User: The target is a glycosyltransferase family 25 protein from Moraxellaceae.

Target sequence: MLHIYIISLKQDIERRQAISKSLENLGLKFIFIDAIYGKELSEDFIKITRDKSRGGILNRGFSATPGEIGCTLSHLKAYQDILDKHIDWACILEDDVILDERFETFIRTFQATELDPTSLYILGGQIDVSKDKIVKSIKNITVVGGQKFSKTIKSEGFIYGTCCYLMSSCLAEKLITLSQVNFIVADDWQYLVGNDVIQKIYLSEFVDHPSGHSNKSRLKKERELAALNKVSINP

Starting nanobody, numbered sequentially along the chain: EVQLVESGGGLVQPGRSLTLSCAASGFTISIYEMGWYRQAPGKQRELVAAIGPYQLTYADSVKGRFTISRDNAKNSIYLQMNSLRPEDTALYYCAAKAVWRDSYQYWGQGTQVTVSS

Co-folded model of the target and the binder:
């Protein structure tokens, strides 16, 4: 059985109730991960974490935002729970995803036999990025749980966010190990693939996210403000 | 291999000060919660001070007298202990956990602090 993690702030009662009801209506069990709220992080902790930054964040002209740090740590909590409970494969969802019968069918018919444990499988949520810039293979397609997953080709830098994905314990272990001495933003997919932490990324689009034109994520808004204020990332 | 090495313990008179150090290796302290614990003979180990992602924590018995700090460049934490009292006599341990874990996963061997005349 495929395990489902929901990353959600403990204080976001309404969001927790909504996603709980959605999963209960589909008859699916899940586990909450209490997210780390970036705004509550101390300035000292943020400074220390920024000093260990690796990847694309070093080249974008501003430091890791508190939200990026909180988000990354929250996903690491899920990875650690995967390892502690000896879970082979898990779906990791943020608490604002929109789920329907496609997701229910995926979970109920899931088989890992054709999946690569060193690869990441994204379930959707690519609305606000340059979706047309993501290059997908016509040949390298895996069908799992009735859903097509297409391998991405040299375009992982255009993949946005961490709202819904499938991973193995193998990848969870690699990401936990890497994070013991480095800080790499959770959605730095280009860096993770380019450094062979994640071998390949496969993309599907059966989990929706509400961040259309009118609903931008907290993380995206925080990044835009940081870019406007420009903070030097000098050693 | 992860190691935590405490130093700076010793024998000291009441009212004096001592600084404990804990050097970490095998991990970067920036994404860890770090803490000082102490255990007196015949007593349970107790938290003295912790420094984590969003709060400093002090035991009530040491507030205003002890200060935890960290030095990212040396990958170390410190405990400045002022106005020492005989009841501060204990074996002091450095401990660490990644912020994504619930319990401390690494412990040092401890350094003895003895406060007596």
């Amino acid at each position: 059985m495929l395990h489902i993690y929901i990353i959600s702030l403990k204080q976001d009662i309404e969001r927790r109730q909504a996603i709980s009801k959605s999963l209960e209506n589909l008859g699916l069990k899940f586990i909450f991960i209490d997210a780390i709220y970036g705004k509550e992080l101390s300035e000292d902790f943020i400074k220390i974490t920024r000093d260990k930054s690796r990847g694309g964040i070093l080249n974008r002209g501003f430091s890791a935002t508190p939200g990026e740090i909180g988000c990354t740590l929250s996903h690491l909590k899920a990875y650690q729970d995967i390892l502690d409970k000896h879970i082979d494969w898990a779906c990791i969802l943020e608490d604002d995803v929109i789920l329907d019968e496609r997701f229910e069918t995926f979970i109920r018919t899931f088989q890992a036999t054709e999946l690569d444990p060193t690869s990441l499988y994204i379930l959707g949520g690519q609305i606000d990025v340059s979706k047309d810039k993501i290059v997908k293979s016509i040949k390298n397609i895996t069908v799992v749980g009735g859903q097509k997953f297409s391998k991405t080709i040299k375009s992982e830098g255009f993949i946005y966010g961490t709202c819904c994905y499938l991973m193995s314990s193998c990848l969870a272990e690699k990401l936990i190990t890497l994070s013991q001495v480095n800080f790499i933003v959770a959605d730095d997919w280009q860096y993770l693939v380019g450094n062979d932490v994640i071998q390949k990324i496969y993309l599907s689009e059966f989990v929706d996210h509400p961040s259309g034109h009118s609903n931008k994520s907290r993380l995206k808004k925080e990044r835009e403000l940081a870019a406007l204020n420009k903070v030097s990332i000098n050693p | 291999e992860v190691q935590l090495v405490e130093s700076g313990g010793g024998l000291v008179q009441p009212g004096r000060s001592l600084t404990l150090s804990c050097a970490a290796s095998g991990f970067t302290i920036s994404i860890y919660e770090m803490g000082w614990y102490r255990q007196a003979p015949g007593k349970q180990r107790e938290l003295v001070a912790a420094i984590g992602p969003y709060q400093l924590t002090y035991a009530d018995s040491v507030k205003g007298r002890f200060t935890i700090s960290r030095d990212n460049a040396k990958n170390s934490i410190y405990l400045q202990m002022n106005s020492l009292r005989p009841e501060d006599t204990a074996l002091y341990y450095c401990a660490a956990k990644a912020v994504w874990r619930d319990s401390y996963q690494y412990w040092g061997q401890g350094t003895q602090v003895t406060v007596s005349s």

Reply: All complexes here are computed models, so structures and binding outcomes alike are predictions rather than measurements.

User: How do V99L and Y106W together alter the way the binder recognises the target?

Reply: Predicted recognition worsens greatly, so the starting design remains the current lead. In the binder's CDR3, Val99 rests against target Phe45 and Leu73, while Tyr106 makes no consistent contact. The variant cannot be placed reliably on the target. The longer leucine may crowd that hydrophobic patch, but its effect cannot be separated from that of Trp106.

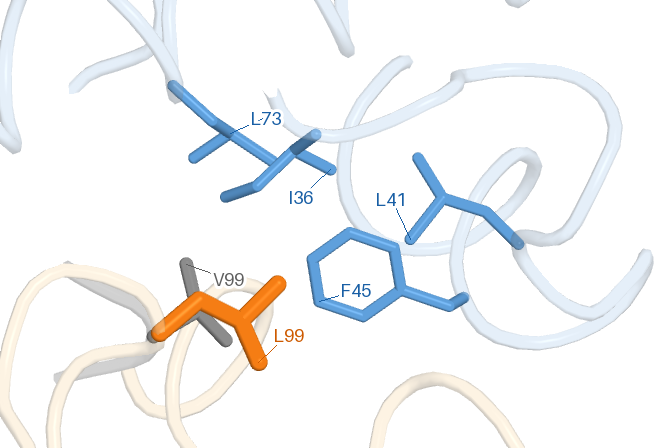
V99L is shown near target Ile36, Leu41, Phe45 and Leu73, with the old side chain gray, the new one orange and target residues blue. Here and below, any dashes link polar atoms that lie close in one sampled model; a bond that most other predictions lack is treated as absent in the text.

User: I need a binder at least as good as the current lead. Does the variant with F27W and S30F clear that bar?

Reply: Yes, it is predicted to surpass it, and both CDR1 substitutions carry forward. Binder Ser30 touches only target Ile48, whereas Phe30 also reaches Lys52, Gln180, Val181 and Asn182. Binder Thr28 gains a hydrogen bond to the backbone of target Gln180. At binder position 27, phenylalanine grazes that glutamine and tryptophan has no lasting contact. The broad ring at position 30 is therefore the likelier contributor, though this variant does not isolate it.

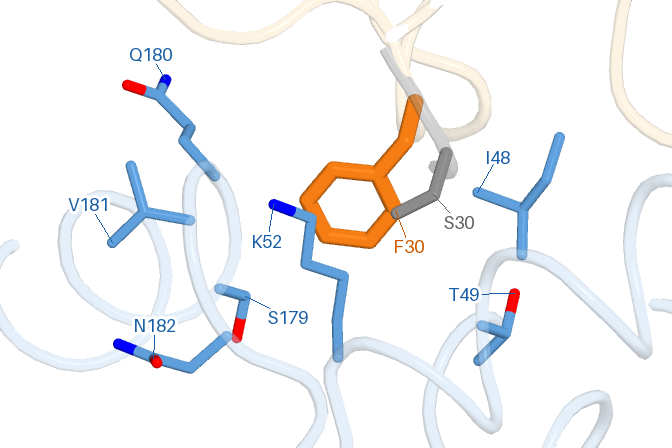
S30F is shown with target Ile48, Lys52, Gln180, Val181 and Asn182.

User: Is F30L with Y32R a favourable change?

Reply: No, it is predicted to be unfavourable, and the current lead stays. Binder Leu30 meets only target Ser179, giving up the ring's wider patch. Binder Tyr32 only brushes target Gln180, while Arg32 lies against target Phe45 and Ile48. Framework Arg70 gains a salt bridge to target Asp44, but binder Thr28 and Trp100 lose their hydrogen bonds, and Trp100 leaves target Ser179. This suggests that the pair shifts the binder into a poorer fit.

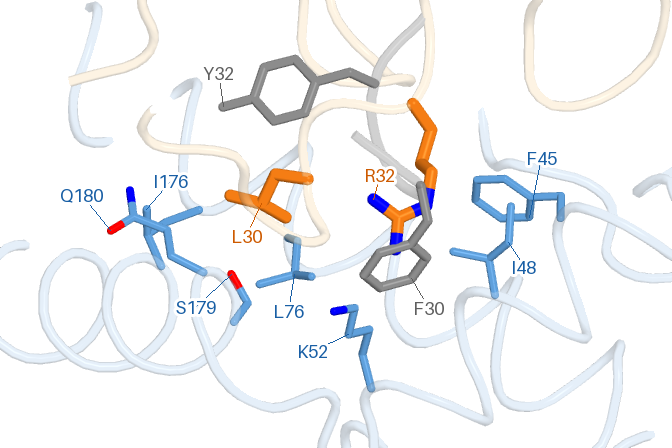
F30L and Y32R are shown near target Phe45, Ile48, Ser179 and Gln180, with the old binder laid onto the new pose.

User: Rate T28Y with R101S as a modification to the binder.

Reply: Most likely harmful to predicted binding, so neither is kept. Binder Tyr28 leans on target Val181 in place of threonine's hydrogen bond. In CDR3, Arg101 lies against target Gln80 and forms a salt bridge with Asp84, while the short, uncharged Ser101 holds neither contact. Framework Asn72 also loses touch with target Ile48. Losing the charge pair is a plausible cause, though either substitution could contribute.

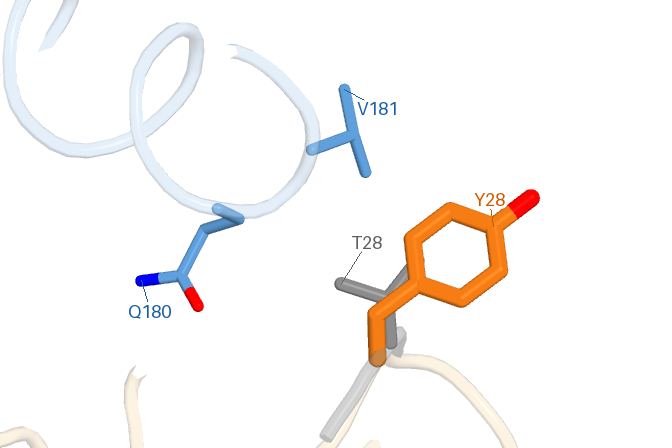
T28Y is shown beside target Gln180 and Val181.

User: Would T28A be a gain or a loss?

Reply: Neither: predicted binding is about the same, and the current lead keeps Thr28. Alanine lacks the hydroxyl that bonds to the backbone of target Gln180, and it finds no other stable contact. That hydrogen bond thus seems to add little, which makes its loss an unlikely explanation for the previous result.

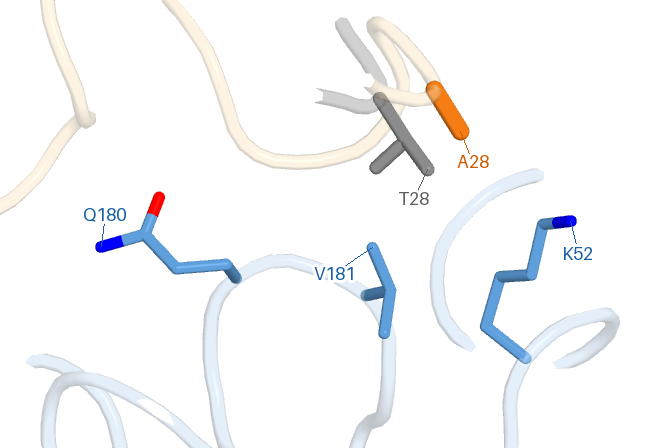
T28A is shown with target Lys52, Gln180 and Val181.

User: Classify the effect of V99T with R101S on predicted affinity: enhancing, neutral or detrimental?

Reply: Detrimental in the model, so both are dropped. Binder Val99 sits against target Phe45, whereas the similarly sized but more polar Thr99 only skims target Ile36, Phe45 and Leu73. Binder Ser101 again gives up target Gln80 and Asp84, while binder Thr28 picks up target Lys52. Looser hydrophobic packing, the missing salt bridge or both could be responsible.

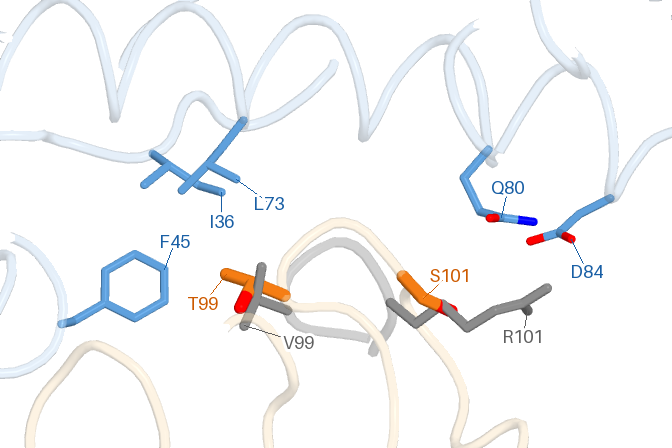
V99T and R101S are shown with target Ile36, Phe45, Leu73, Gln80 and Asp84.

User: How does W100M alter recognition of the target?

Reply: Predicted recognition worsens sharply, so Trp100 stays. This CDR3 residue nestles among target Leu73, Leu76, Lys77, Gln80, Ile176, Ser179 and Gln180, all in helices, and hydrogen-bonds to Gln80. Methionine retains only the packing against Gln80. New contacts from binder Phe30 to target Leu76 and binder Val99 to target Ile36 do not compensate. A slim, flexible chain apparently cannot fill the space that the broad indole occupies.

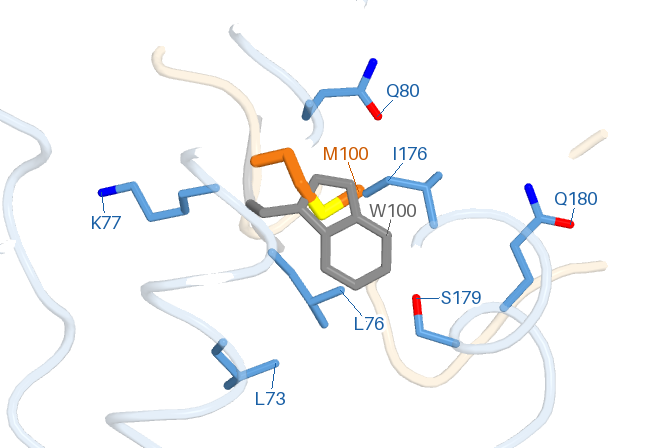
W100M is shown among target Leu73, Leu76, Lys77, Gln80, Ile176, Ser179 and Gln180.

User: Is the variant with Y54F and W100Y at least as good as the current lead?

Reply: No, it is predicted to fall short and is set aside. In CDR2, Phe54 keeps tyrosine's contacts with target Glu40 and Leu41 and adds Ile36. Binder Tyr100 still meets target Leu76, Lys77, Gln80 and Ile176, but loses Leu73, Ser179, Gln180 and the hydrogen bond to Gln80. Elsewhere in the binder, Thr28 loses its hydrogen bond, Asn72 gains one to target Asp44, and Phe30 reaches target Leu76. The smaller ring at position 100 is the likelier cause, although Y54F may share the blame.

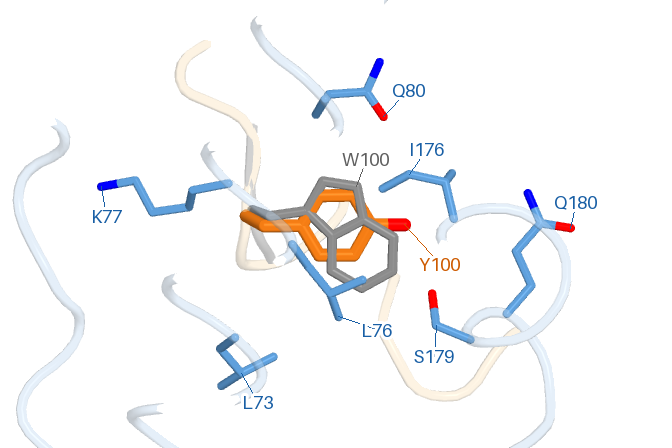
W100Y is shown with target Leu76, Lys77, Gln80, Ile176 and their neighbours.

User: Could you say whether R101K is a favourable change?

Reply: It is predicted to be neutral, and the current lead retains Arg101. Lysine preserves both the packing against target Gln80 and the salt bridge to Asp84. Binder Phe30 adds target Thr49, and binder Thr28 loses its hydrogen bond. A long, positively charged side chain seems sufficient at position 101.

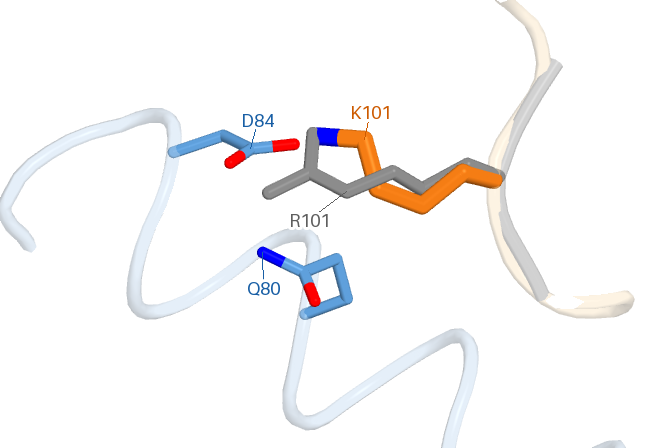
R101K is shown beside target Gln80 and Asp84.

User: How would you rate W27F with L56I?

Reply: Most likely beneficial to predicted binding, and this variant becomes the current lead. Binder position 27 returns to its starting phenylalanine. Neither it nor position 56 in CDR2 holds a consistent target contact before or after, so direct contacts do not explain the gain. Binder Ile31 now meets target Phe45 and Leu73, while binder Thr28 loses its hydrogen bond. The loops may settle differently, but neither substitution can be credited alone.

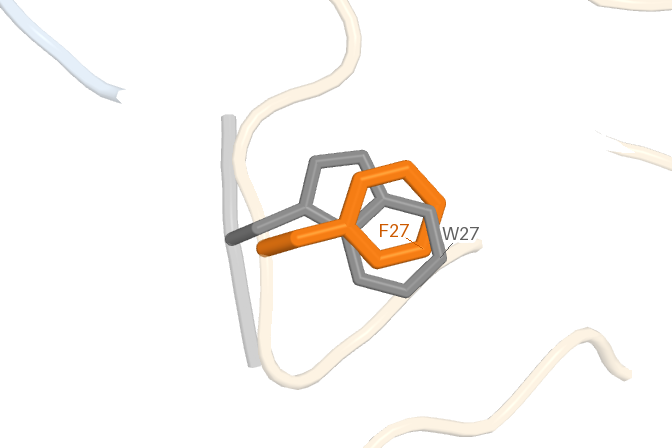
W27F is shown with no target residue close enough to be drawn.

User: Would Y54F with R101S be a gain or a loss?

Reply: A large predicted loss, so the current lead stands. There, binder Tyr54 covers target Ile36, Glu40 and Leu41, and binder Arg101 engages target Gln80 and Asp84. The variant has no dependable modelled arrangement, so its contacts cannot be read. Removing the charge fits the other declines involving R101S, but does not explain why this combination fares so much worse.

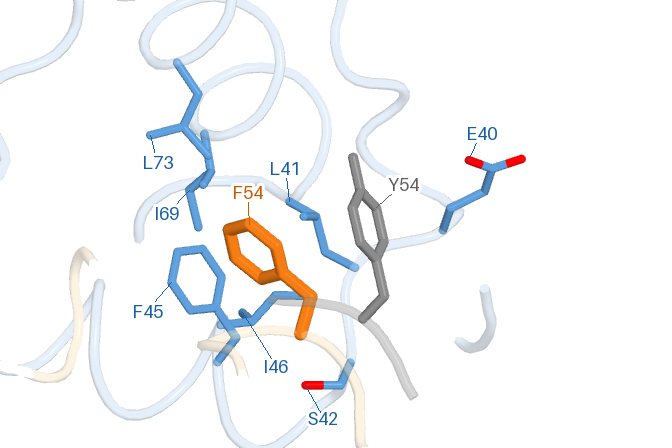
Y54F is shown near target Glu40, Leu41, Ser42 and Phe45, with the variant laid onto the earlier design's pose.

User: Is the expected effect of I31L on affinity enhancing, neutral or detrimental?

Reply: Enhancing, by prediction, and Leu31 joins the current lead. In CDR1, Ile31 touches target Phe45, Leu73 and Gln180, while leucine keeps only Phe45. Binder Phe30 gains contact with target Asn182, and binder Trp100 loses target Gln180. These contacts do not readily explain the improvement. Moving the side chain's branch away from the backbone may let the loop sit more comfortably.

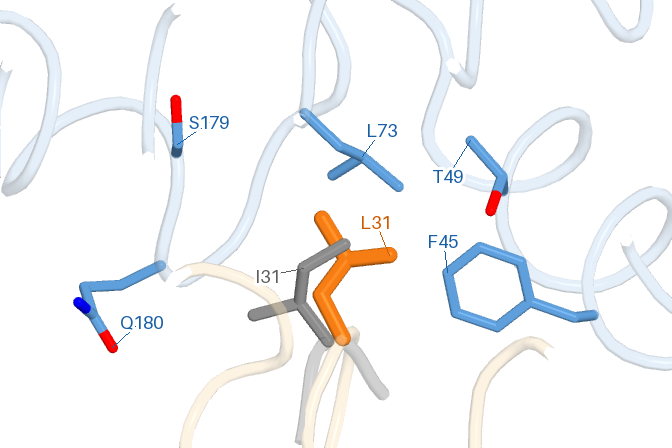
I31L is shown with target Phe45, Thr49, Leu73, Ser179 and Gln180.

User: How do F30Y and Y54W alter the way the binder recognises the target?

Reply: Predicted recognition becomes far worse, and neither is adopted. Binder Phe30 spans target Ile48, Lys52 and Gln180 through Asn182, and binder Tyr54 lies on target Ile36, Glu40 and Leu41. The variant yields no trustworthy placement. The added hydroxyl at position 30 may be costly to bury, or the indole at position 54 too bulky.

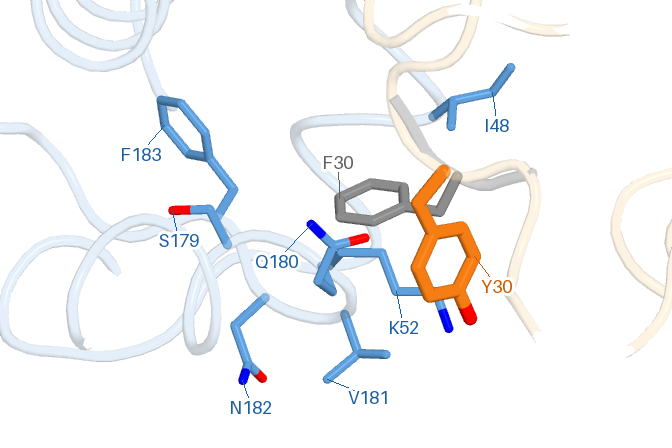
F30Y is shown near target Ile48, Lys52, Gln180, Val181 and Asn182, with the variant laid onto the earlier design's pose.

User: With the current lead as the bar, does the variant with F30V and V99W clear it?

Reply: No, it is predicted to fall far short, and the current lead is unchanged. No reliable complex emerges, so any explanation is tentative. Binder Val30 may be too small to reach from target Ile48 to Asn182 as phenylalanine does, while binder Trp99 may overfill valine's place against target Phe45 and Leu73.

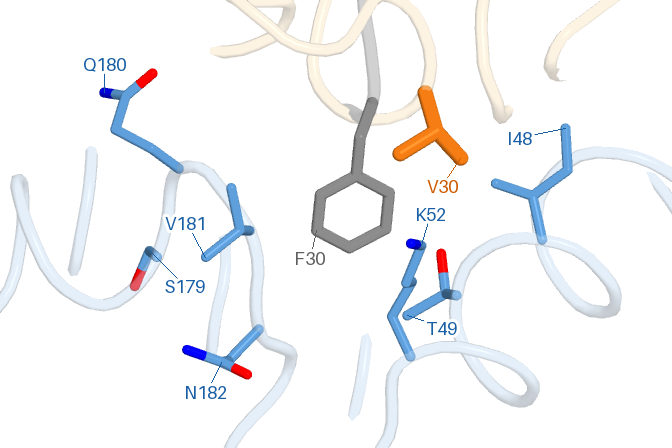
F30V is shown near target Ile48, Lys52, Gln180, Val181 and Asn182, with the variant laid onto the earlier design's pose.

User: Which variant ranks best overall?

Reply: The one carrying S30F, I31L and L56I, which is predicted to bind far better than the start and has a confidently modelled interface.

Its sequence: EVQLVESGGGLVQPGRSLTLSCAASGFTIFLYEMGWYRQAPGKQRELVAAIGPYQITYADSVKGRFTISRDNAKNSIYLQMNSLRPEDTALYYCAAKAVWRDSYQYWGQGTQVTVSS

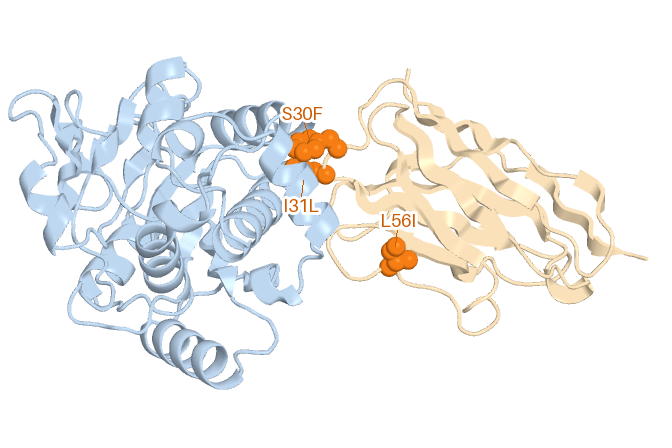
The whole final complex is shown with the target pale blue, the binder pale orange and the side chains changed by S30F, I31L and L56I as orange spheres.

User: What does this target want from a binder?

Reply: The predictions favour two aromatic anchors on a largely helical surface. Binder Trp100 fits among target Leu76, Lys77, Ile176 and Ser179 and hydrogen-bonds to Gln80. Binder Phe30, though never changed alone, appears to anchor the patch from target Ile48 and Lys52 to Asn182. Modest aliphatic side chains, Leu31 and Val99 in the binder, suit the area around target Phe45, and either arginine or lysine at binder position 101 pairs with target Asp84.

Around these, binder Tyr54 covers target Ile36, Glu40 and Leu41, binder Pro53 makes a backbone hydrogen bond with target Ser42, and binder Tyr32 hydrogen-bonds to target Gln180. The binder's Phe27 and Ile56 are favoured as a pair, while its Thr28 hydroxyl seems dispensable.

The predictions argue most directly against replacing Trp100 with a slim side chain. On the evidence of paired substitutions, they also discourage removing the charge at binder position 101, making 99 larger or polar, shrinking or hydroxylating Phe30, and exchanging Tyr54 for another aromatic.